Nanobody substitutions against bacterial dihydrofolate reductase

Target, bacterial dihydrofolate reductase: MIVSAIVAAASNHVIGDGAGLPWHLSTDMKYFKRVTLDHHVIMGRKTFDSIDRPLPKRTNIVITRDLLYAGTGILVAHSVEEALTIAYDNDETEAFIVGGGEIYRESMAYCDKIYLTRVLAEPAGSVFFPELDPATWELSSSEAHPASEKDDHAFVIEVYTRKQ

Starting nanobody, numbered sequentially along its chain: QVQLQESGGGLVQAGGSLRLSCAASGFTFSTSAMGWYRQAPGKEREFVAWIKPGGSTNYADSVKGRFTISRDNAKNTVYLQMNSLKPEDTAVYYCARELGVEGLYFEYWGQGTQVTVSS

Folding the sequences together gives this model.
């Protein structure tokens, strides 16, 4: 099973301000959906509480310390390792870590691959994605996208693979 | 629970006008970006317009100058005023909430309302 993180982060590493994204990128939203569709998505409880319902056509795993937590249309795990075990036991080929900031930090050691949308902006924000160490991570593909009528900023869709 | 209910679709002659409405509930409307998309038979769903909480708007080139998106935060409603309608505007029109948190994107769609423009 491949373990992947998927994230959109600004040039200053901001991924959010605690309330939402500081940009609107419809093209990147479609990319996120296309890449994650029909897979397991793994998120923290705070992130799940922000979206109000499970992402459609994906198996949603929510990580929380609360042993009594339950919800309609989700699977509950109490650690990143448990979440990955659930996905593996369900014959998953590629599981996606989708945040938030704490879950990205806790899961980075398990990741084989990172789908990073680099938003060419420096917004104010309080939640960050970790800087990728070039000794650990190799850029395997890169695709530039301009700002447009539906995308606030230019961005680069990058894929990183863990070095041996 | 997020709910988006479109209304105001129908049959109209070319050159005519329609006003679509989308009543929203189950989320904080005043802080959400809202949008309109459309899908013609046999085609992919395409962007029409969006409006940010602060009132900033954006339009697809094919509708710019003819369509106007607006919002009423007191009524939790987003509108699409469609003027100078053309047969190529015939589609199912969808209200959308497109948001993200901490690197995660999510979207919610209404059921759609049919707009048919006859020549």
């Amino acid at each position: 099973m491949i373990v992947s993180a998927i994230v959109a982060a600004a040039s200053n590493h901001v991924i959010g301000d605690g309330a939402g994204l500081p940009w609107h990128l419809s093209t990147d939203m479609k990319y996120f959906k296309r890449v994650t569709l029909d897979h397991h998505v793994i998120m923290g409880r705070k992130t799940f509480d922000s979206i109000d319902r499970p992402l459609p056509k994906r198996t949603n795993i929510v990580i929380t310390r609360d042993l009594l937590y339950a919800g309609t249309g989700i699977l509950v795990a109490h650690s990143v390792e448990e979440a990955l075990t659930i996905a593996y036991d369900n014959d998953e080929t590629e599981a996606f870590i989708v945040g938030g900031g704490e879950i990205y930090r806790e899961s980075m050691a398990y990741c084989d691959k990172i789908y990073l949308t680099r938003v060419l902006a420096e917004p104010a924000g309080s939640v960050f994605f970790p800087e990728l160490d070039p000794a650990t991570w190799e850029l395997s593909s890169s695709e530039a996208h301009p700002a447009s009528e539906k995308d606030d900023h230019a961005f680069v869709i990058e894929v990183y693979t863990r070095k041996q | 629970q997020v709910q988006l209910q479109e209304s105001g679709g129908g049959l109209v002659q070319a050159g005519g006008s329609l006003r679509l409405s989308c009543a929203a509930s189950g989320f904080t409307f005043s802080t959400s970006a809202m949008g309109w998309y459309r899908q013609a038979p046999g085609k992919e769903r395409e962007f029409v317009a969006w409006i940010k909480p602060g009132g900033s708007t954006n339009y697809a080139d094919s509708v710019k100058g003819r369509f106007t998106i607006s919002r009423d935060n007191a009524k939790n409603t987003v509108y699409l005023q469609m003027n100078s309608l053309k047969p190529e505007d015939t589609a199912v029109y969808y209200c959308a909430r497109e948001l993200g948190v901490e690197g995660l994107y999510f979207e919610y769609w209404g059921q759609g309302t049919q707009v048919t423009v006859s020549s």

Every structure and binding outcome here comes from prediction, and none has been measured.

Round 1. Problem: The starting nanobody is the first template, the design to beat. What does V101F in CDR3 do? Solution: It is predicted to be helpful. Valine meets only target S50, whereas phenylalanine also reaches target A19, K46 and T47. The larger ring probably covers surface that valine is too short to reach. V101F joins the template.

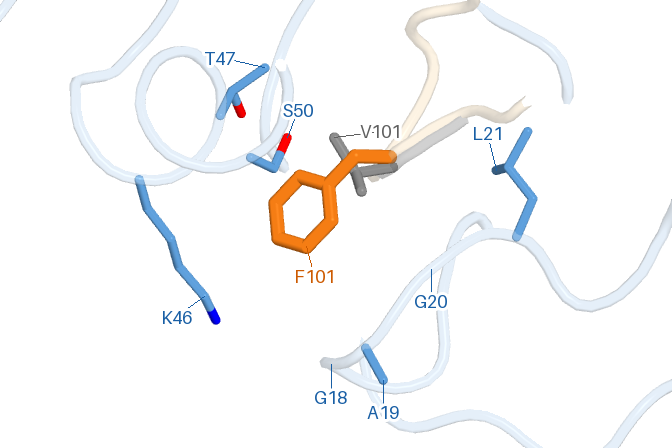
V101F beside target A19, K46, T47 and S50, with the old side chain gray, the new one orange and the target's residues blue. These views use one predicted model apiece and draw its polar contacts as dashes; the text follows the consensus of the predictions, so the two can differ.

Round 2. Problem: How does E98L in CDR3 fare? Solution: This is a predicted loss, so the template stays. Glutamate hydrogen-bonds to target H24 and S26 and rests against M29. Leucine's side chain cannot form those bonds, which may be why, in this version of the loop, the binder cannot be placed reliably.

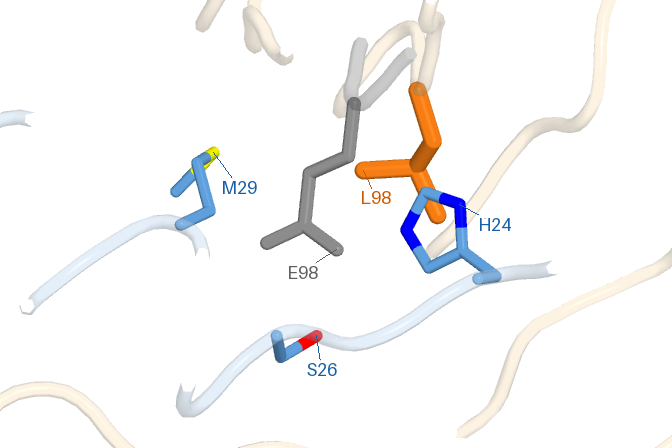
E98L with target H24, S26 and M29.

Round 3. Problem: What follows from N58L+Y108M, in CDR2 and CDR3? Solution: The pair is predicted to be harmful and is dropped. In the template, N58 hydrogen-bonds to the backbone of target E149, while Y108 bonds to the backbone of target I51 and leans on R53. Both substitutions remove a polar group, but the variant's placement is uncertain and neither can be blamed alone.

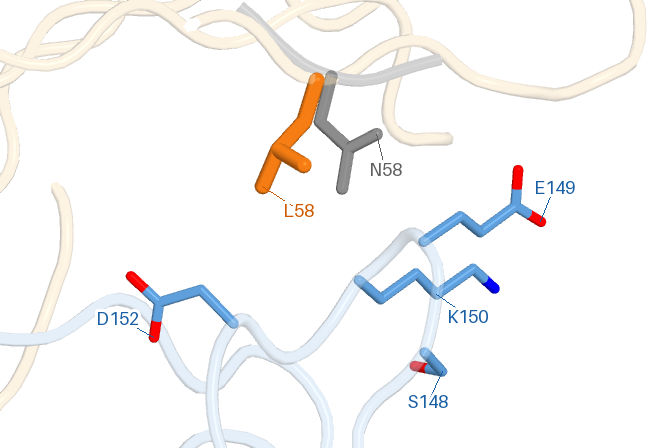
N58L near target S148, E149, K150 and D152.

Round 4. Problem: What happens with E98Y+G100R in CDR3? Solution: A large predicted loss leaves the template unchanged. E98 bonds to target H24 and S26, and binder G100 pairs its backbone with that of target L21. No dependable complex emerges for the variant. Losing glutamate's bonds or introducing a long, charged arginine could each contribute.

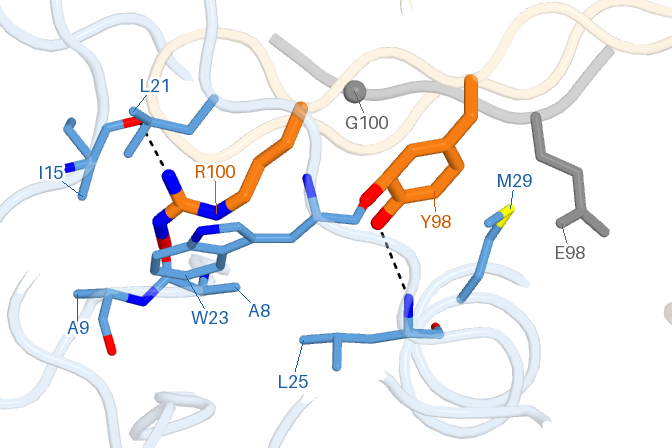
E98Y+G100R among target A8, L21, W23, L25 and M29.

Round 5. Problem: What is the effect of L104G+F106L in CDR3? Solution: It is predicted to be harmless, ranking about level, and is not adopted. Glycine gives up most of L104's contact with target F32, T47, I51, L55 and V98. Binder residue 106 moves from target I51 to R53, L55 and P56. Binder L99 and F101 now meet target I51, and F101 also meets L55, so neighbors may compensate.

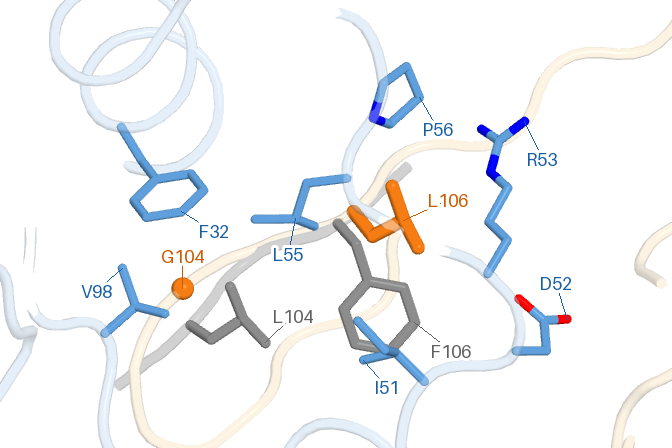
L104G+F106L with target F32, I51, R53, L55, P56 and V98.

Round 6. Problem: How does L104Y+Y105V in CDR3 compare? Solution: It is predicted to be very harmful, and the template stands. Binder Y105 lies among target A8, L21, M29 and F32 and hydrogen-bonds to W23 and D28. Valine lacks its reach and hydroxyl, while tyrosine at binder position 104 may crowd leucine's hydrophobic site. Without a trustworthy model of the variant, both explanations remain open.

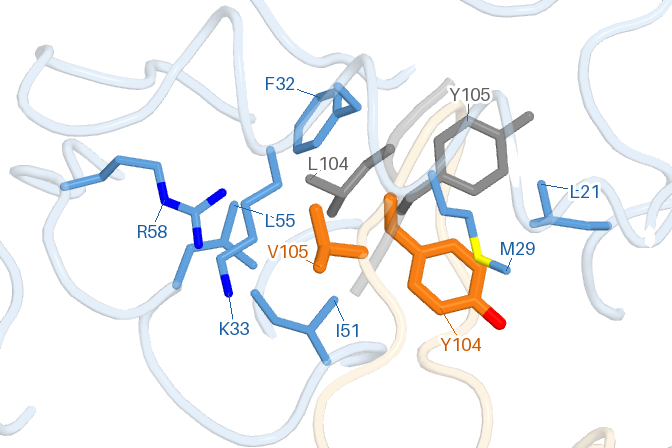
L104Y+Y105V near target L21, M29, F32, I51 and L55.

Round 7. Problem: Where does E102R+Y108M in CDR3 lead? Solution: To a large predicted loss, so neither substitution is kept. Binder E102 forms a salt bridge with target K46, bonds to the backbone of target G101 and touches V127. Arginine reverses its charge, and methionine lacks the hydroxyl that Y108 offers target I51. Either may explain why the binder finds no settled position.

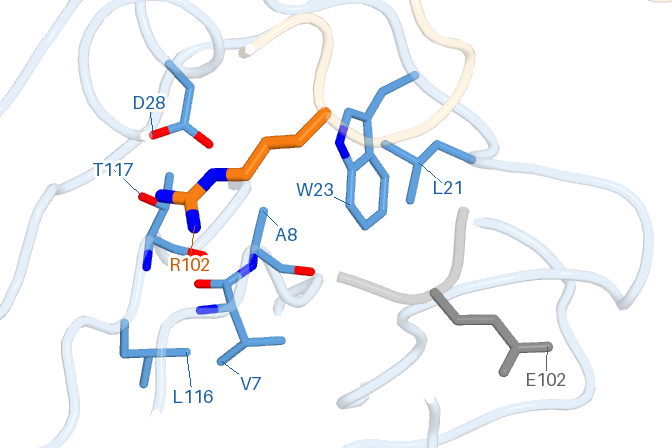
E102R, overlaid on the template's pose, with target V7, A8, W23 and D28.

Round 8. Problem: What does R97I+G100R+L104V+Y108G in CDR3 bring? Solution: The set is predicted to be harmful and is discarded. It removes the charge that pairs R97 with target D52, shortens L104, strips away the Y108 ring beside target R53 and puts arginine near target L21. The modelled complex is too uncertain to separate these effects.

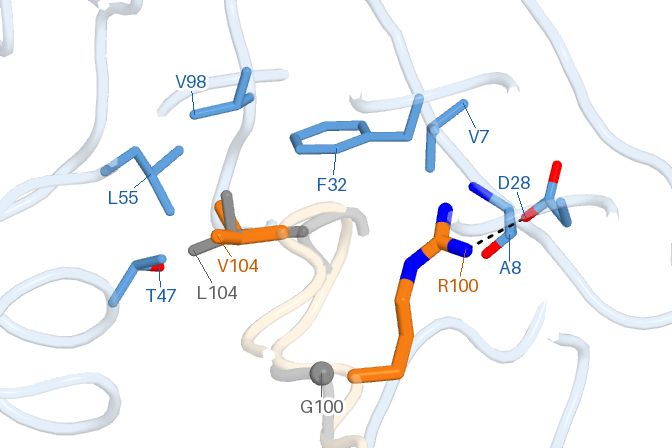
G100R+L104V among target A8, D28, F32, T47, L55 and V98.

Round 9. Problem: What about E102Y alone, in CDR3? Solution: The predicted loss is large, and the template keeps glutamate. Tyrosine cannot replace the salt bridge to target K46, and no convincing arrangement results. Since this substitution stands alone, glutamate's charge, its slimmer shape or both appear to matter.

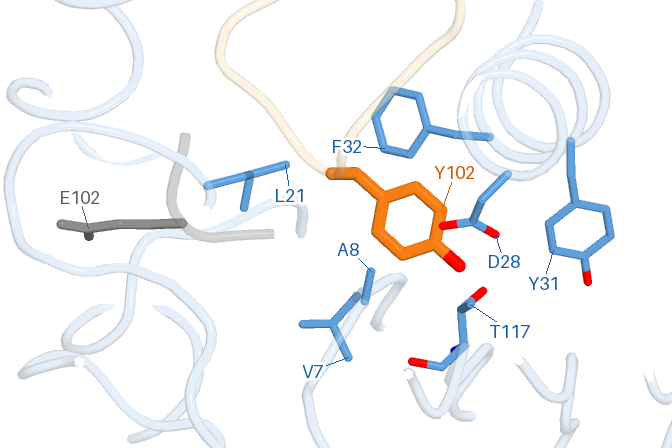
E102Y, overlaid on the template's pose, with target A8, D28, Y31 and F32.

Round 10. Problem: How does K52N+E98Y+E102R+F106D, spanning CDR2 and CDR3, turn out? Solution: It is predicted to be strongly harmful and goes no further. The template's salt bridges, K52 to target D152 and E102 to target K46, are no longer possible. E98 is replaced too, and a charged aspartate succeeds the ring against target I51. With no reliable placement, the share of each is unknown.

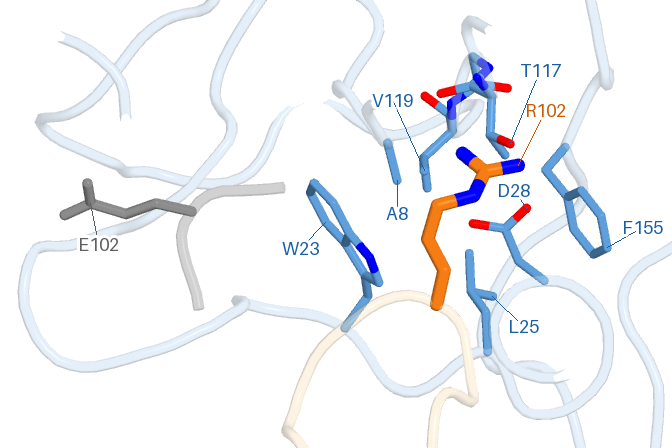
E102R, overlaid on the template's pose, near target W23, L25, D28 and F155.

Round 11. Problem: What does E102W in CDR3 do? Solution: It brings a large predicted loss and is set aside. Like tyrosine, tryptophan is bulky and offers target K46 no negative charge, and the binder's position again becomes uncertain. Together, these substitutions suggest that hydrophobic bulk cannot stand in for glutamate's polar contacts.

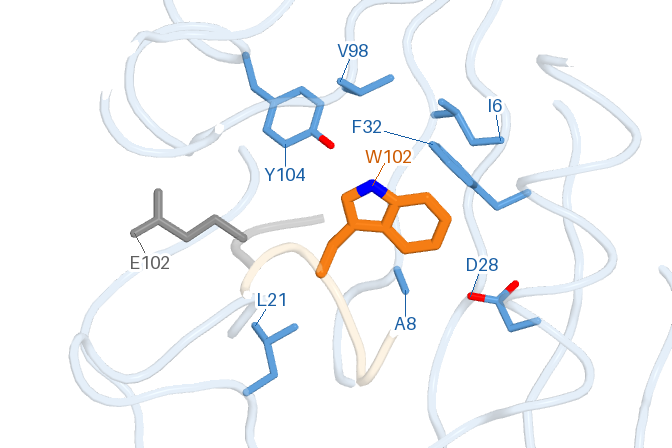
E102W among target I6, A8, L21, D28, F32 and Y104.

Round 12. Problem: What comes of F27Y+S32D in CDR1? Solution: This is a predicted gain, and both enter the template. Binder F27 only grazes target D52, and neither new residue holds a lasting contact. Elsewhere, binder Q1 and V2 engage target R53, L104 trades target F32 and V98 for M43, and binder G100 loses its backbone bond to target L21. The effect may be indirect, as the contacts do not clearly explain it.

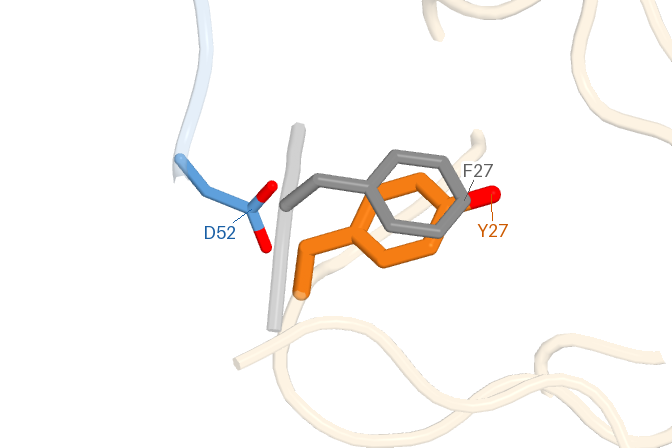
F27Y with target D52.

Round 13. Problem: How does E98L+Y105P in CDR3 perform? Solution: The pair is predicted to be harmful, so the template is retained. Leucine touches target H24 but loses the hydrogen bonds to H24 and S26. Proline keeps contact with target M29 and F32 but gives up L21 and the bonds to W23 and D28. Binder E102 also loses its salt bridge, despite gaining other contacts. The missing polar interactions plausibly account for the loss.

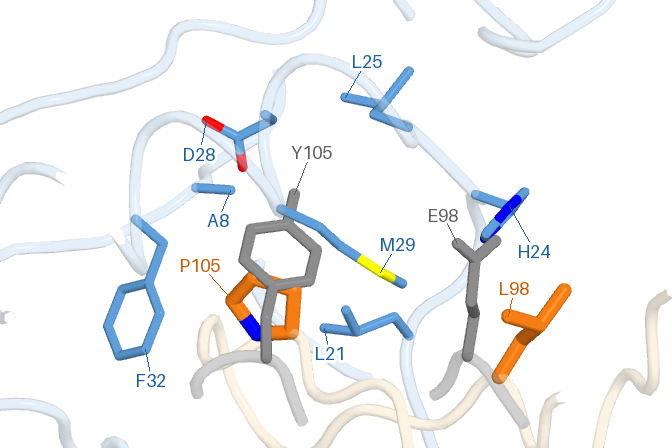
E98L+Y105P near target L21, H24, D28, M29 and F32.

Round 14. Problem: What results from L99V+G100D in CDR3? Solution: A large predicted loss rules the pair out. In the template, L99 only brushes target M29, and binder G100 lightly touches target G20 and L21. Such faint contacts explain little, and the variant cannot be placed with confidence. Aspartate may bring an unwelcome charge, or either substitution may distort the loop.

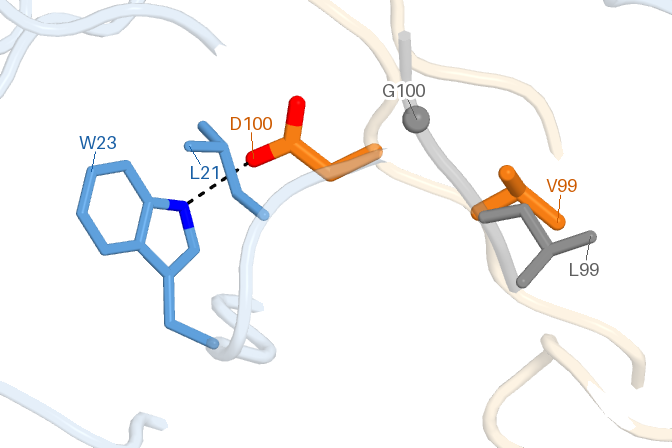
L99V+G100D beside target L21 and W23.

Round 15. Problem: What happens with A33G+E98L+G100Y+Y105P, in CDR1 and CDR3? Solution: The set is predicted to be very helpful and becomes the template. The binder shifts, and its Y100 nestles against target A8, W23, L25 and M29, hydrogen-bonding to D28 and pairing backbones with L21. Binder L98 meets target H24 and M29, P105 meets target M29 and F32, and G33 skims target P22. Framework Y37 and F47 gain contact with target H24. Only A33G+G100Y separates this variant from round 13. Y100 probably takes over the former role of Y105, though A33G may contribute.

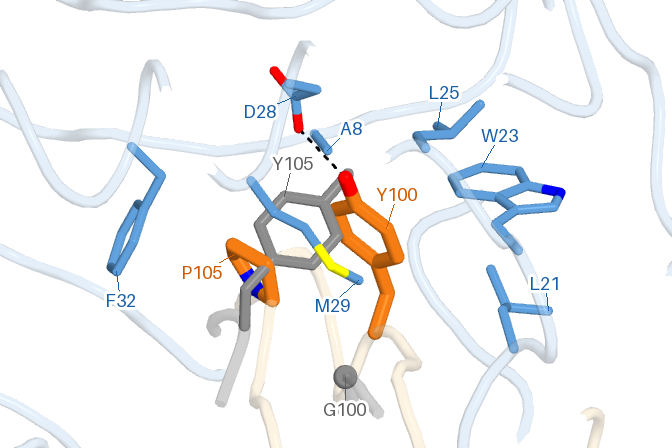
G100Y+Y105P among target A8, L21, W23, L25, D28, M29 and F32.

Round 16. Problem: How does G103Y+P105E in CDR3 fare? Solution: It is predicted to be very harmful, and the template holds. Binder G103 makes backbone hydrogen bonds with target A8 and I15, a close approach that may leave no room for a ring. Glutamate brings charge where P105 meets hydrophobic target M29 and F32. Either could be responsible, and the variant yields no credible complex.

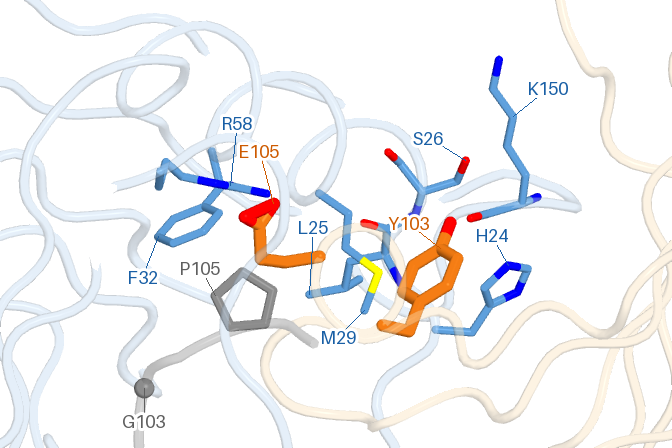
G103Y+P105E, overlaid on the template's pose, with target H24, L25, M29 and F32.

Round 17. Problem: What is the effect of L98V+L99A+F106L+Y108N in CDR3? Solution: It is a predicted loss and is not carried forward. Binder V98 still meets target H24 and M29, and residue 99 remains marginal. Binder L106 keeps target I51 but exchanges R53 and L55 for S50. N108 loses tyrosine's bond to target I51 and its contact with R53, and framework Y37 loses its bond to target S26. Reduced aromatic coverage is a plausible cause, although no substitution is isolated.

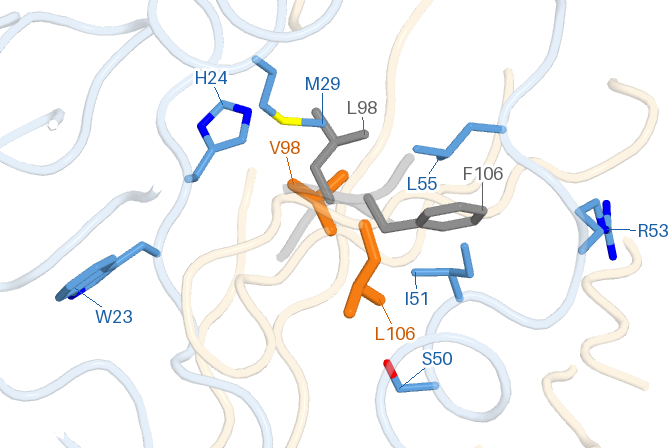
L98V+F106L near target H24, M29, S50, I51, R53 and L55.

The best design is the template from round 15, a large predicted gain over the start. It carries F27Y+S32D+A33G+E98L+G100Y+V101F+Y105P.

Final nanobody: QVQLQESGGGLVQAGGSLRLSCAASGYTFSTDGMGWYRQAPGKEREFVAWIKPGGSTNYADSVKGRFTISRDNAKNTVYLQMNSLKPEDTAVYYCARLLYFEGLPFEYWGQGTQVTVSS

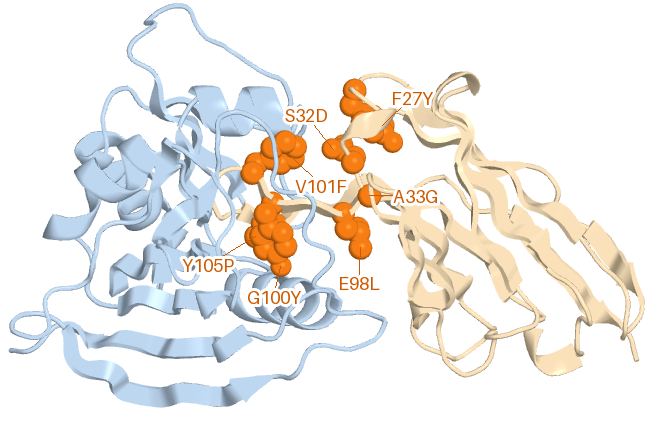
The whole final complex, with the target pale blue, the binder pale orange and side chains that differ from the start as orange spheres.

The predictions favor an interface carried mainly by CDR3, combining hydrophobic contact with a few well-placed polar groups. Every template offers target D28 a tyrosine, from binder position 105 or, in the best design, position 100. Leucine at 98 and proline at 105 are favored only in the company of A33G+G100Y. Binder position 101 does better with phenylalanine than valine, and position 102 favors glutamate, which pairs with target K46.

Less directly, the models support binder G103 for its close backbone approach, and aromatic F106 and Y108 against target I51 and R53. Binder L104 occupies a hydrophobic site but appears dispensable alongside F106L. Outside CDR3, binder Y37, F47 and W50 gather around target H24, and K52 pairs with target D152.

The predictions argue against aromatic replacements for binder E102, and against removing the tyrosine that meets target D28 without supplying another. Charged residues at binder position 100, arginine at 102, bulk at 103 and glutamate at 105 also look unfavorable, though that evidence comes only from combined substitutions.